# Reshaping a minibinder for a STAS/SEC14 domain protein

The target, a STAS/SEC14 domain-containing protein from Alloalcanivorax: MIELMGIPDDRVVGVRIDGHVDKAAFDQIIAEIEARSAHHEKLRIYAEIHSLGGMSLETLLADFKFAVKNWRRFDREAIVSDRRWLQGIAPVVDKLFPGIEVKAFALDDADAARAWVQEP

The starting 72-residue minibinder: MYTKEDIREMEMAYPKFLVFGILRALELLKKPGGNSEEARRERREFAKRFSEAHKEFQRQIKEAIKEYEESQ

Here is the predicted structure of the unmutated complex.
Amino acid sequence: MIELMGIPDDRVVGVRIDGHVDKAAFDQIIAEIEARSAHHEKLRIYAEIHSLGGMSLETLLADFKFAVKNWRRFDREAIVSDRRWLQGIAPVVDKLFPGIEVKAFALDDADAARAWVQEP
Amino acid sequence: MYTKEDIREMEMAYPKFLVFGILRALELLKKPGGNSEEARRERREFAKRFSEAHKEFQRQIKEAIKEYEESQ
């Protein structure tokens, strides 16, 4: 499942990920990003990841197409998860996308992640 | 400590990372003015960043598998 989370900063798109991500839910996230891009030069992501599941081939291709065209719209991403490998993923993302500041936080540090991603 | 679920999640994410690199490279090749110095520079810069990111992801996957197997 992927669903929007309320964050009190309109620049920040908050999502909660727990298991399988279906295309309809993914498309709703994309629509929200597009709507907010009309009002902000840069957006930010707060991603609370409780577990990762698979996604359909159709959803996977849509995710890749969106990422290829739109990654420059973002300048910060908070990855909030207790998965150990996600604690190390920020260096990979930073090397690939030098315009995006990426930080990983444990689920117990969600308040710090929300504060960081909302900084001016 | 890495878990079996960490390994499974990394294995699902790795193909997504590779496909992203391929799709971006194709997009850069399709741009109008693709033989310009600016276009060639952009492709070289992406290739460098992607190569560095790929090496780091491979290093992390290898480390995770090693630590998991040693914890068994």

The binder lays two helices across a largely hydrophobic surface, running from the target's Arg83, Arg84 and Trp85 past Val92 and Leu96 to Phe64 and Val68. Nothing here was measured: structures and outcomes alike come from computer prediction.

Substitutions are always in the binder, and each mutant is compared with the parent sequence, the best design so far.

## Asp6→Phe and Phe57→Asp

Asp6 hydrogen-bonds to the target's Arg84 backbone, while Phe57 rests on target Trp85, Ile89 and Val92. Does this mutant gain or lose affinity?

Prediction: It loses heavily. No reliable pose emerges, perhaps because a hydrogen bond disappears and a charge faces hydrophobic surface.

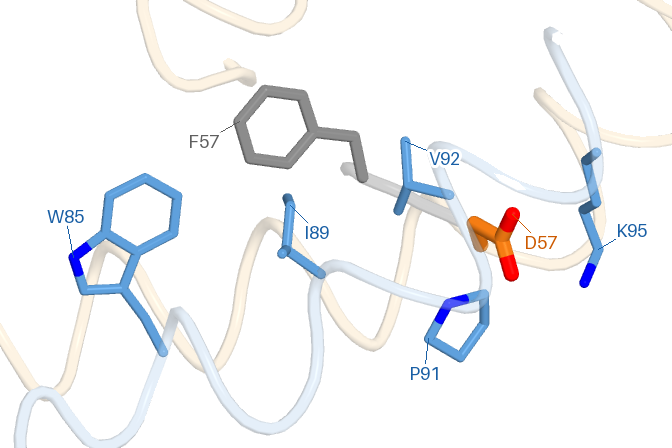
Phe57→Asp overlaid on the parent's pose near target Trp85, Ile89 and Val92, with the old side chain gray, the new orange and the target blue. The close-ups each come from a single predicted structure, whose polar contacts are dashed; the text counts only contacts that most of the models share.

## Glu56→Phe and Phe57→Trp

Both original residues touch the target's Val92. What does enlarging them do to affinity?

Prediction: It lowers it. The complex cannot be placed confidently; two bulky rings may crowd this patch.

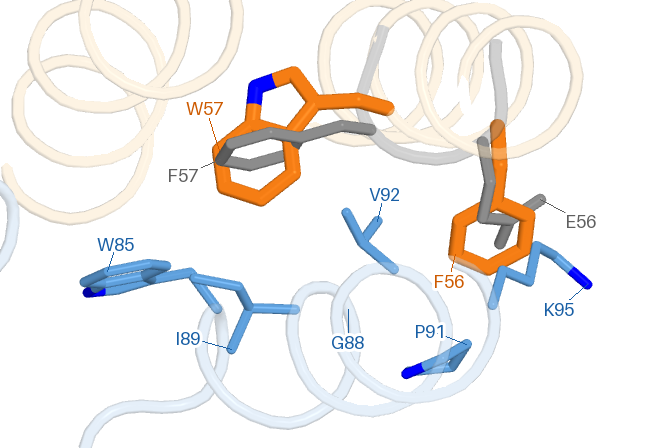
Glu56→Phe and Phe57→Trp near target Ile89, Val92 and Lys95.

## Glu9→Ser and Leu23→Val

Glu9 forms a salt bridge with target Arg83 and hydrogen-bonds to Trp85 and the Leu52 backbone. Leu23 touches target Phe64. Where does this mutant stand?

Prediction: Behind the parent, with an uncertain pose. Serine probably lacks the reach and charge to replace glutamate.

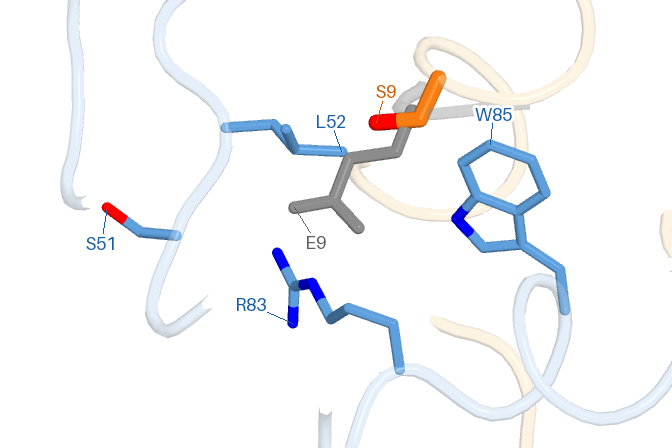
Glu9→Ser near target Leu52, Arg83 and Trp85.

## Ala13→Phe and Lys55→Ala

Ala13 touches the target's Trp85; Lys55 has no consistent partner. Would you expect these substitutions to help binding?

Prediction: Yes, greatly, and this becomes the parent sequence. Phe13 meets Trp85, Asp6 adds a hydrogen bond to that residue's backbone, and Phe17 reaches target Val92. A ring plausibly covers tryptophan better than a methyl group, though Ala55 may contribute.

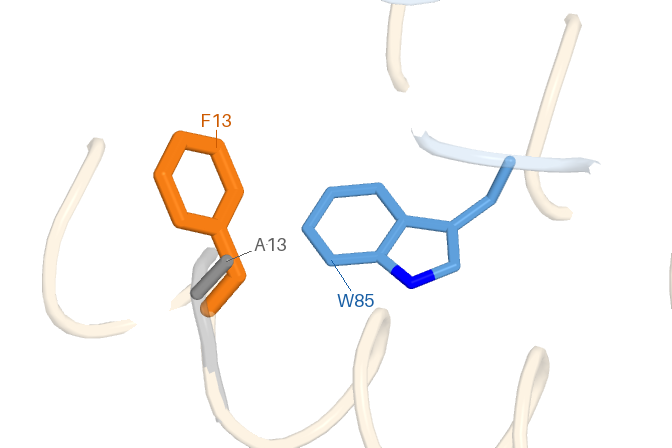
Ala13→Phe beside target Trp85.

## Lys16→Val and Phe57→Gln

Lys16 lies across target Leu60 and Phe64, and Phe57 spans Trp85, Ile89 and Val92. Can this mutant out-bind the parent?

Prediction: No, it falls far short. Val16 keeps both partners, but Gln57 retains only Val92, suggesting that lost hydrophobic coverage matters.

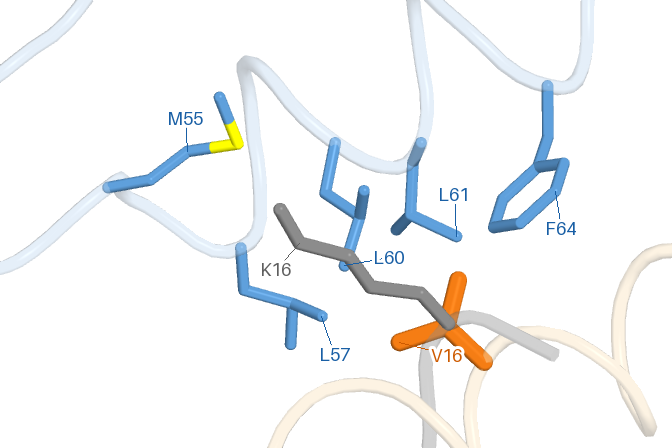
Lys16→Val near target Leu60 and Phe64.

## Met12→Ser and Phe20→Val

Met12 touches the target's Leu52 and Gly53; Phe20 covers its Ala67, Val68 and Phe97. Is affinity gained or lost?

Prediction: It is lost. Ser12 makes no lasting contact, and Val20 meets target Phe64 instead. Both seem too short for the original jobs.

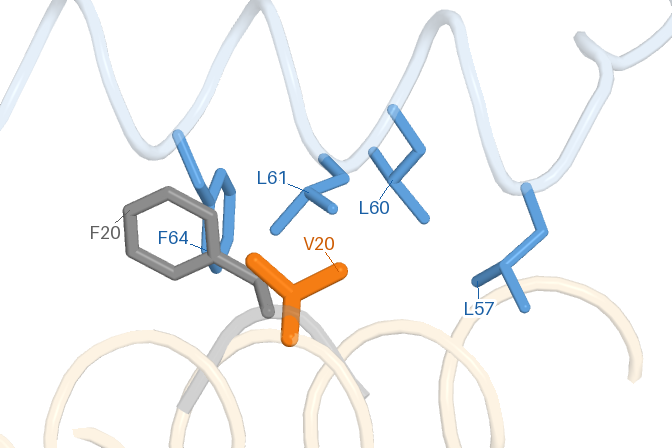
Phe20→Val near target Leu60 and Phe64, with the parent overlaid on the new pose.

## Phe13→Ala and Lys16→Glu

Phe13 sits against target Trp85, and Lys16 against Leu60 and Phe64. What happens to affinity?

Prediction: It drops. Both replacements keep those partners, but the extra contacts that Asp6 and Phe17 gained alongside Phe13 vanish. That fits a supporting role for the ring, although the charge reversal could also hurt.

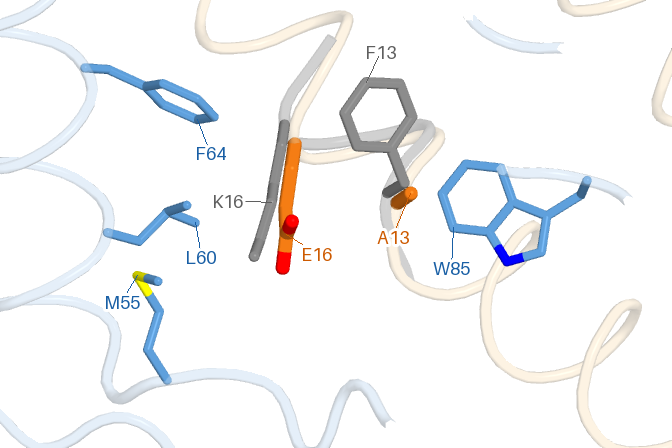
Phe13→Ala and Lys16→Glu near target Leu60, Phe64 and Trp85.

## Arg8→Lys and Glu27→Asp

Arg8 sits near the target's similarly charged Arg83, and Glu27 touches its Val68. How does this mutant compare?

Prediction: About level, so the parent stays. Lys8 has no regular partner, and Asp27 still reaches Val68. Preserving both charges probably keeps the disturbance small.

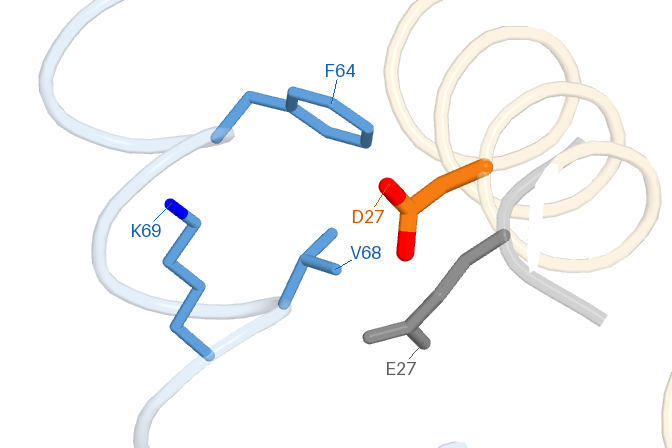
Glu27→Asp beside target Val68.

## Glu9→Phe and Glu27→Ile

Glu9 links the target's Leu52, Arg83 and Trp85, while Glu27 rests on its Val68. Should hydrophobic replacements help?

Prediction: No, they should hinder binding severely. Phe9 touches only Trp85, Ile27 merely grazes Val68, and Asp6 loses its hydrogen bonds to the target backbone. Dismantling this polar network is the likely cost.

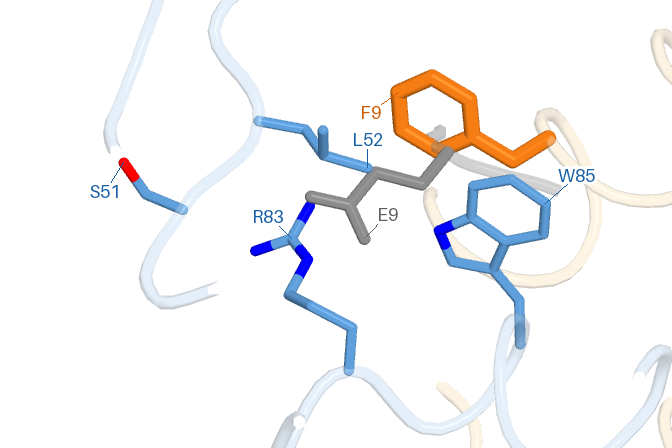
Glu9→Phe near target Leu52, Arg83 and Trp85.

## Phe17→Met and Ile22→Arg

Phe17 contacts target Val92 and Leu96; Ile22 has no stable contact with the target. Can this mutant bind more tightly?

Prediction: Yes, it can, and it becomes the parent sequence. Met17 keeps Leu96, Arg22 stays clear, and Arg24 now touches target Trp71. Flexible methionine may let the helix settle, but the contacts do not clearly explain the gain.

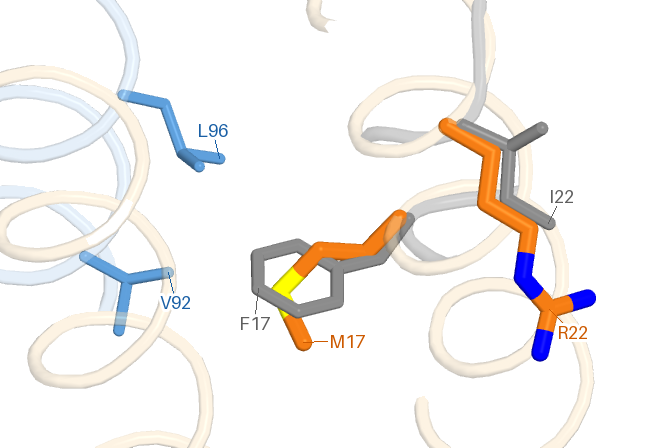
Phe17→Met and Ile22→Arg, with target Val92 and Leu96.

## Tyr2→Met and Glu52→Arg

Tyr2 hydrogen-bonds to target Arg84 and touches Trp85. The binder's Glu52 forms a salt bridge with target Lys95. Does affinity rise or fall?

Prediction: It falls. Met2 only brushes against Arg84, and Arg52 puts positive charge beside Lys95. Either lost polar interaction could be responsible.

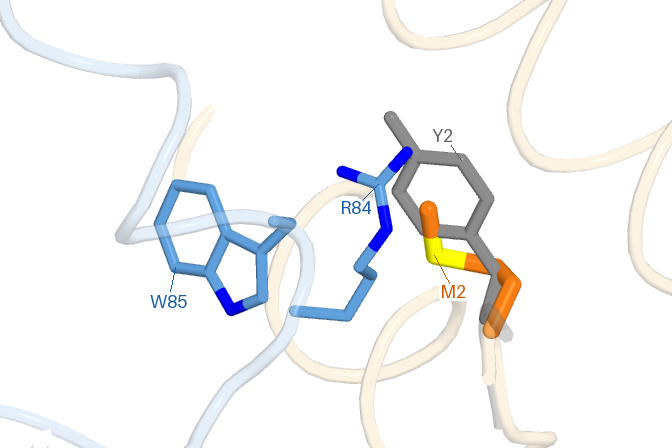
Tyr2→Met near target Arg84 and Trp85.

## Tyr2→Phe and Arg24→Ile

Tyr2 lies on target Arg84 and Trp85. Arg24 touches target Trp71 and hydrogen-bonds to the Leu96 backbone, close to positively charged Arg72. What do these substitutions do to affinity?

Prediction: They lower it sharply. Phe2 keeps the packing without the hydrogen bond, while Ile24 moves to target Phe64, Lys65 and Val68. Neighboring contacts rearrange too, suggesting that the polar groups helped align the helix.

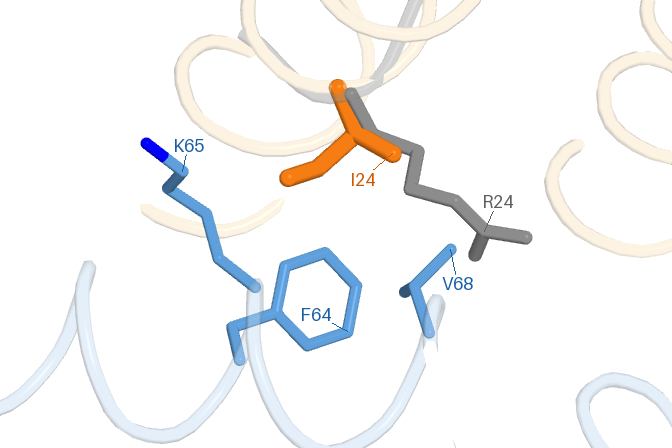
Arg24→Ile near target Phe64, Lys65 and Val68, with the parent overlaid on the new pose.

## Leu23→Val and Arg24→Tyr

Leu23 rests on target Phe64, while Arg24 reaches Trp71 and Leu96. Where does this pair leave binding?

Prediction: Roughly level, and the parent is kept. Val23 touches target Phe64 and Lys65; Tyr24 meets Val68 and hydrogen-bonds to Trp71. These gains may offset contacts lost by Lys16, Met17 and Phe20.

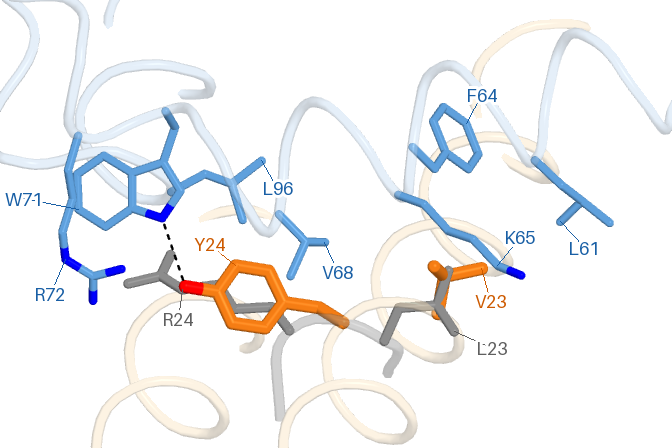
Leu23→Val and Arg24→Tyr near target Phe64, Val68 and Trp71.

## Asp6→Met and Lys16→Leu

Asp6 hydrogen-bonds to the backbone of target Arg84 and Trp85; Lys16 covers Leu60 and Phe64. Would you expect greasier side chains to help?

Prediction: No, they should hurt badly. Leu16 keeps its partners, but Met6 only leans on Trp85. Its inability to replace aspartate's hydrogen bonds is the likelier problem.

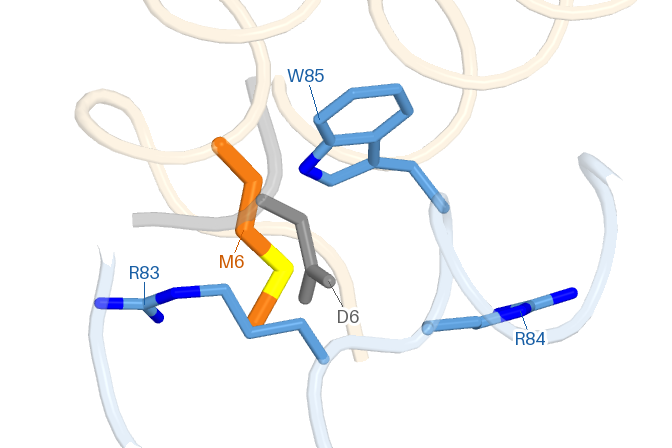
Asp6→Met near target Arg83, Arg84 and Trp85.

## Asp6→Trp and Glu9→Met

Both acids hydrogen-bond around the target's Arg83–Trp85 stretch. Can this mutant outdo the parent?

Prediction: No, it trails by a wide margin. No dependable pose is found, plausibly because both carboxylate anchors are gone.

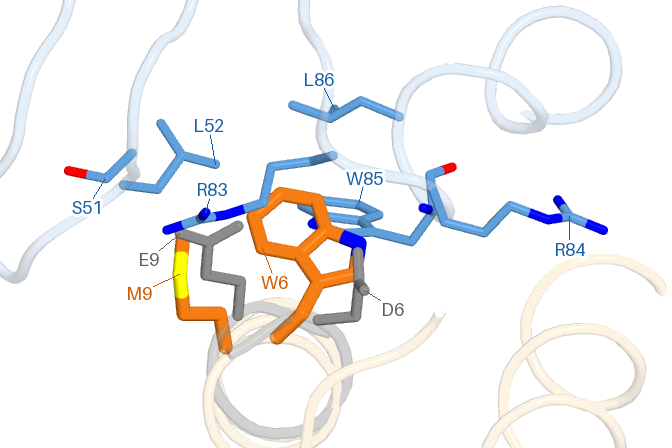
Asp6→Trp and Glu9→Met overlaid on the parent's pose near target Arg83, Arg84 and Trp85.

## Met12→Gln and Phe57→Leu

Met12 lies against target Leu52 and Gly53, and Phe57 against Trp85, Ile89 and Val92. Does this mutant gain or lose affinity?

Prediction: It loses affinity. Gln12 disengages, and Leu57 holds only Val92. Length alone at 12, or hydrophobicity alone at 57, appears unable to preserve the packing.

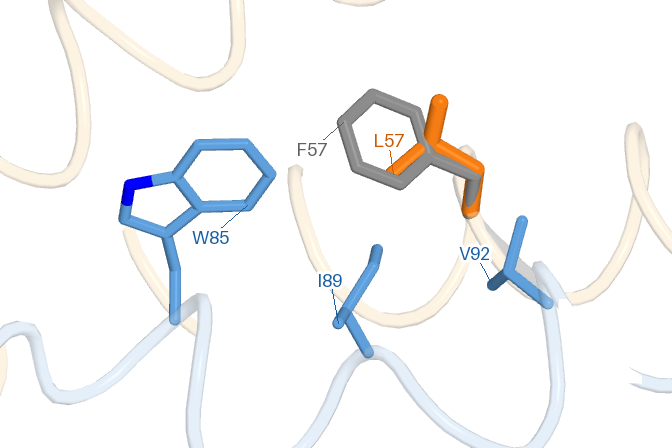
Phe57→Leu near target Trp85, Ile89 and Val92.

## Glu5→Leu and Phe20→Leu

Glu5 touches target Arg83; Phe20 nestles among Phe64, Ala67, Val68 and Phe97. How does affinity respond?

Prediction: It declines. Leu5 still touches Arg83, but Leu20 keeps only Phe64. Like valine, leucine probably underfills this space, though the lost charge at 5 may also count.

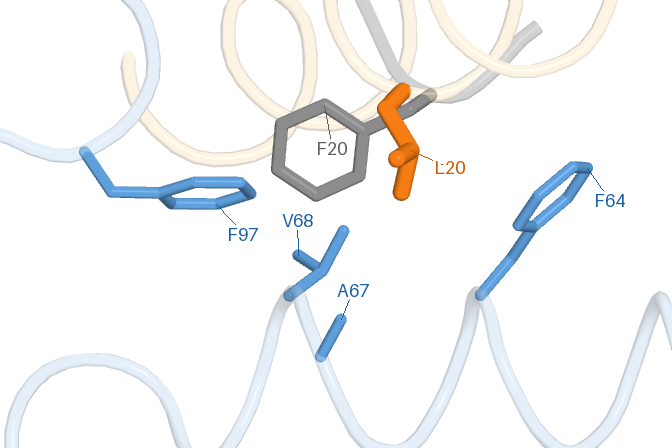
Phe20→Leu near target Phe64, Ala67, Val68 and Phe97.

## Asp6→Pro and Leu23→Asn

Asp6 grips the backbone of target Arg84 and Trp85, and Leu23 meets Phe64. Where does this mutant rank for binding?

Prediction: Far behind the parent. The binder shifts, Pro6 hardly reaches Trp85, and Asn23 loses contact. Proline cannot reproduce aspartate's hydrogen bonds and may also distort the helix.

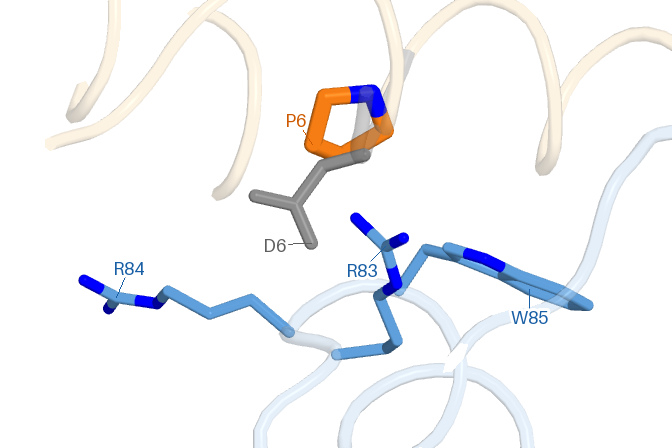
Asp6→Pro near target Arg84 and Trp85.

## Met10→Val and Arg49→Ile

Met10 touches target Trp85. Arg49 lies along target Lys95 and Pro98, hydrogen-bonding to the Lys95 backbone. Should these substitutions help the binder engage?

Prediction: No, they should hinder it greatly. The pose is unresolved, so the cause is uncertain, but shorter, branched side chains may reach poorly and suit helices less well.

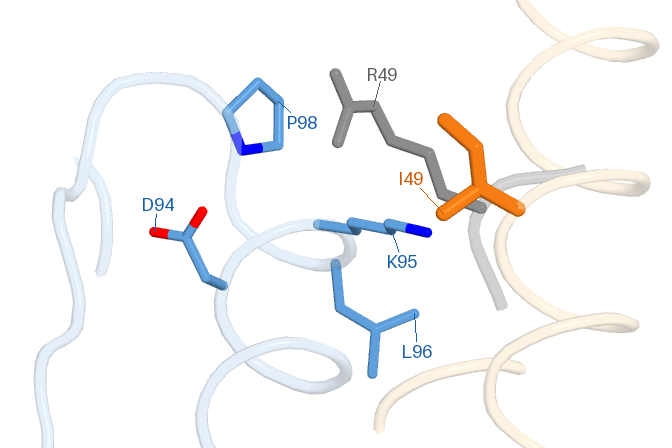
Arg49→Ile near target Lys95 and Pro98.

## What this target wants

The best design carries Ala13→Phe, Phe17→Met, Ile22→Arg and Lys55→Ala. It is predicted to bind far better than the start, with a confidently modelled interface.

Its sequence: MYTKEDIREMEMFYPKMLVFGRLRALELLKKPGGNSEEARRERREFAKRFSEAHAEFQRQIKEAIKEYEESQ

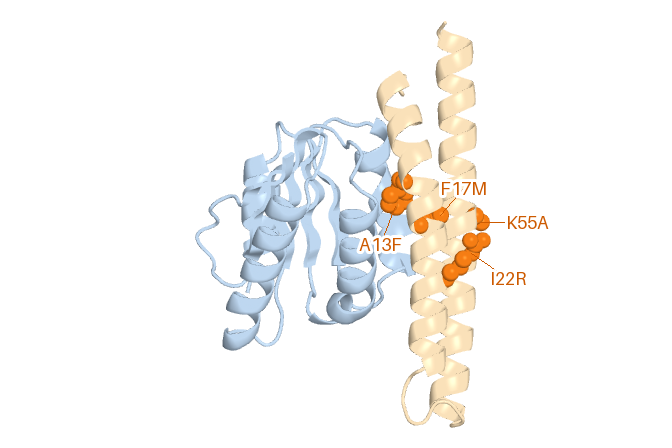
The final complex, with the target pale blue, the binder pale orange and the substituted side chains as orange spheres.

Substitutions came in pairs, so individual roles remain inferences. The predictions favor acidic anchors at binder positions 6 and 9: aspartate for the backbone of target Arg84 and Trp85, and glutamate for Leu52, Arg83 and Trp85. Tyr2 and Arg49 add hydrogen bonds worth keeping, and Glu52 complements target Lys95.

They also favor closely fitted hydrophobic packing. Phe13, Phe57 and Met10 surround target Trp85, Phe20 fills the space by Phe64 and Phe97, Met12 covers Leu52, and Met17 meets Leu96. Lys16 is best retained, since every mutant replacing it scores lower, though its contacts do not show why.

There appears to be latitude for conservative changes at 8 and 27, and for valine at 23 paired with tyrosine at 24. The predictions argue against trading the polar anchors for hydrophobic residues, shrinking Phe20 or Phe57, and crowding positions 56 and 57 with larger rings.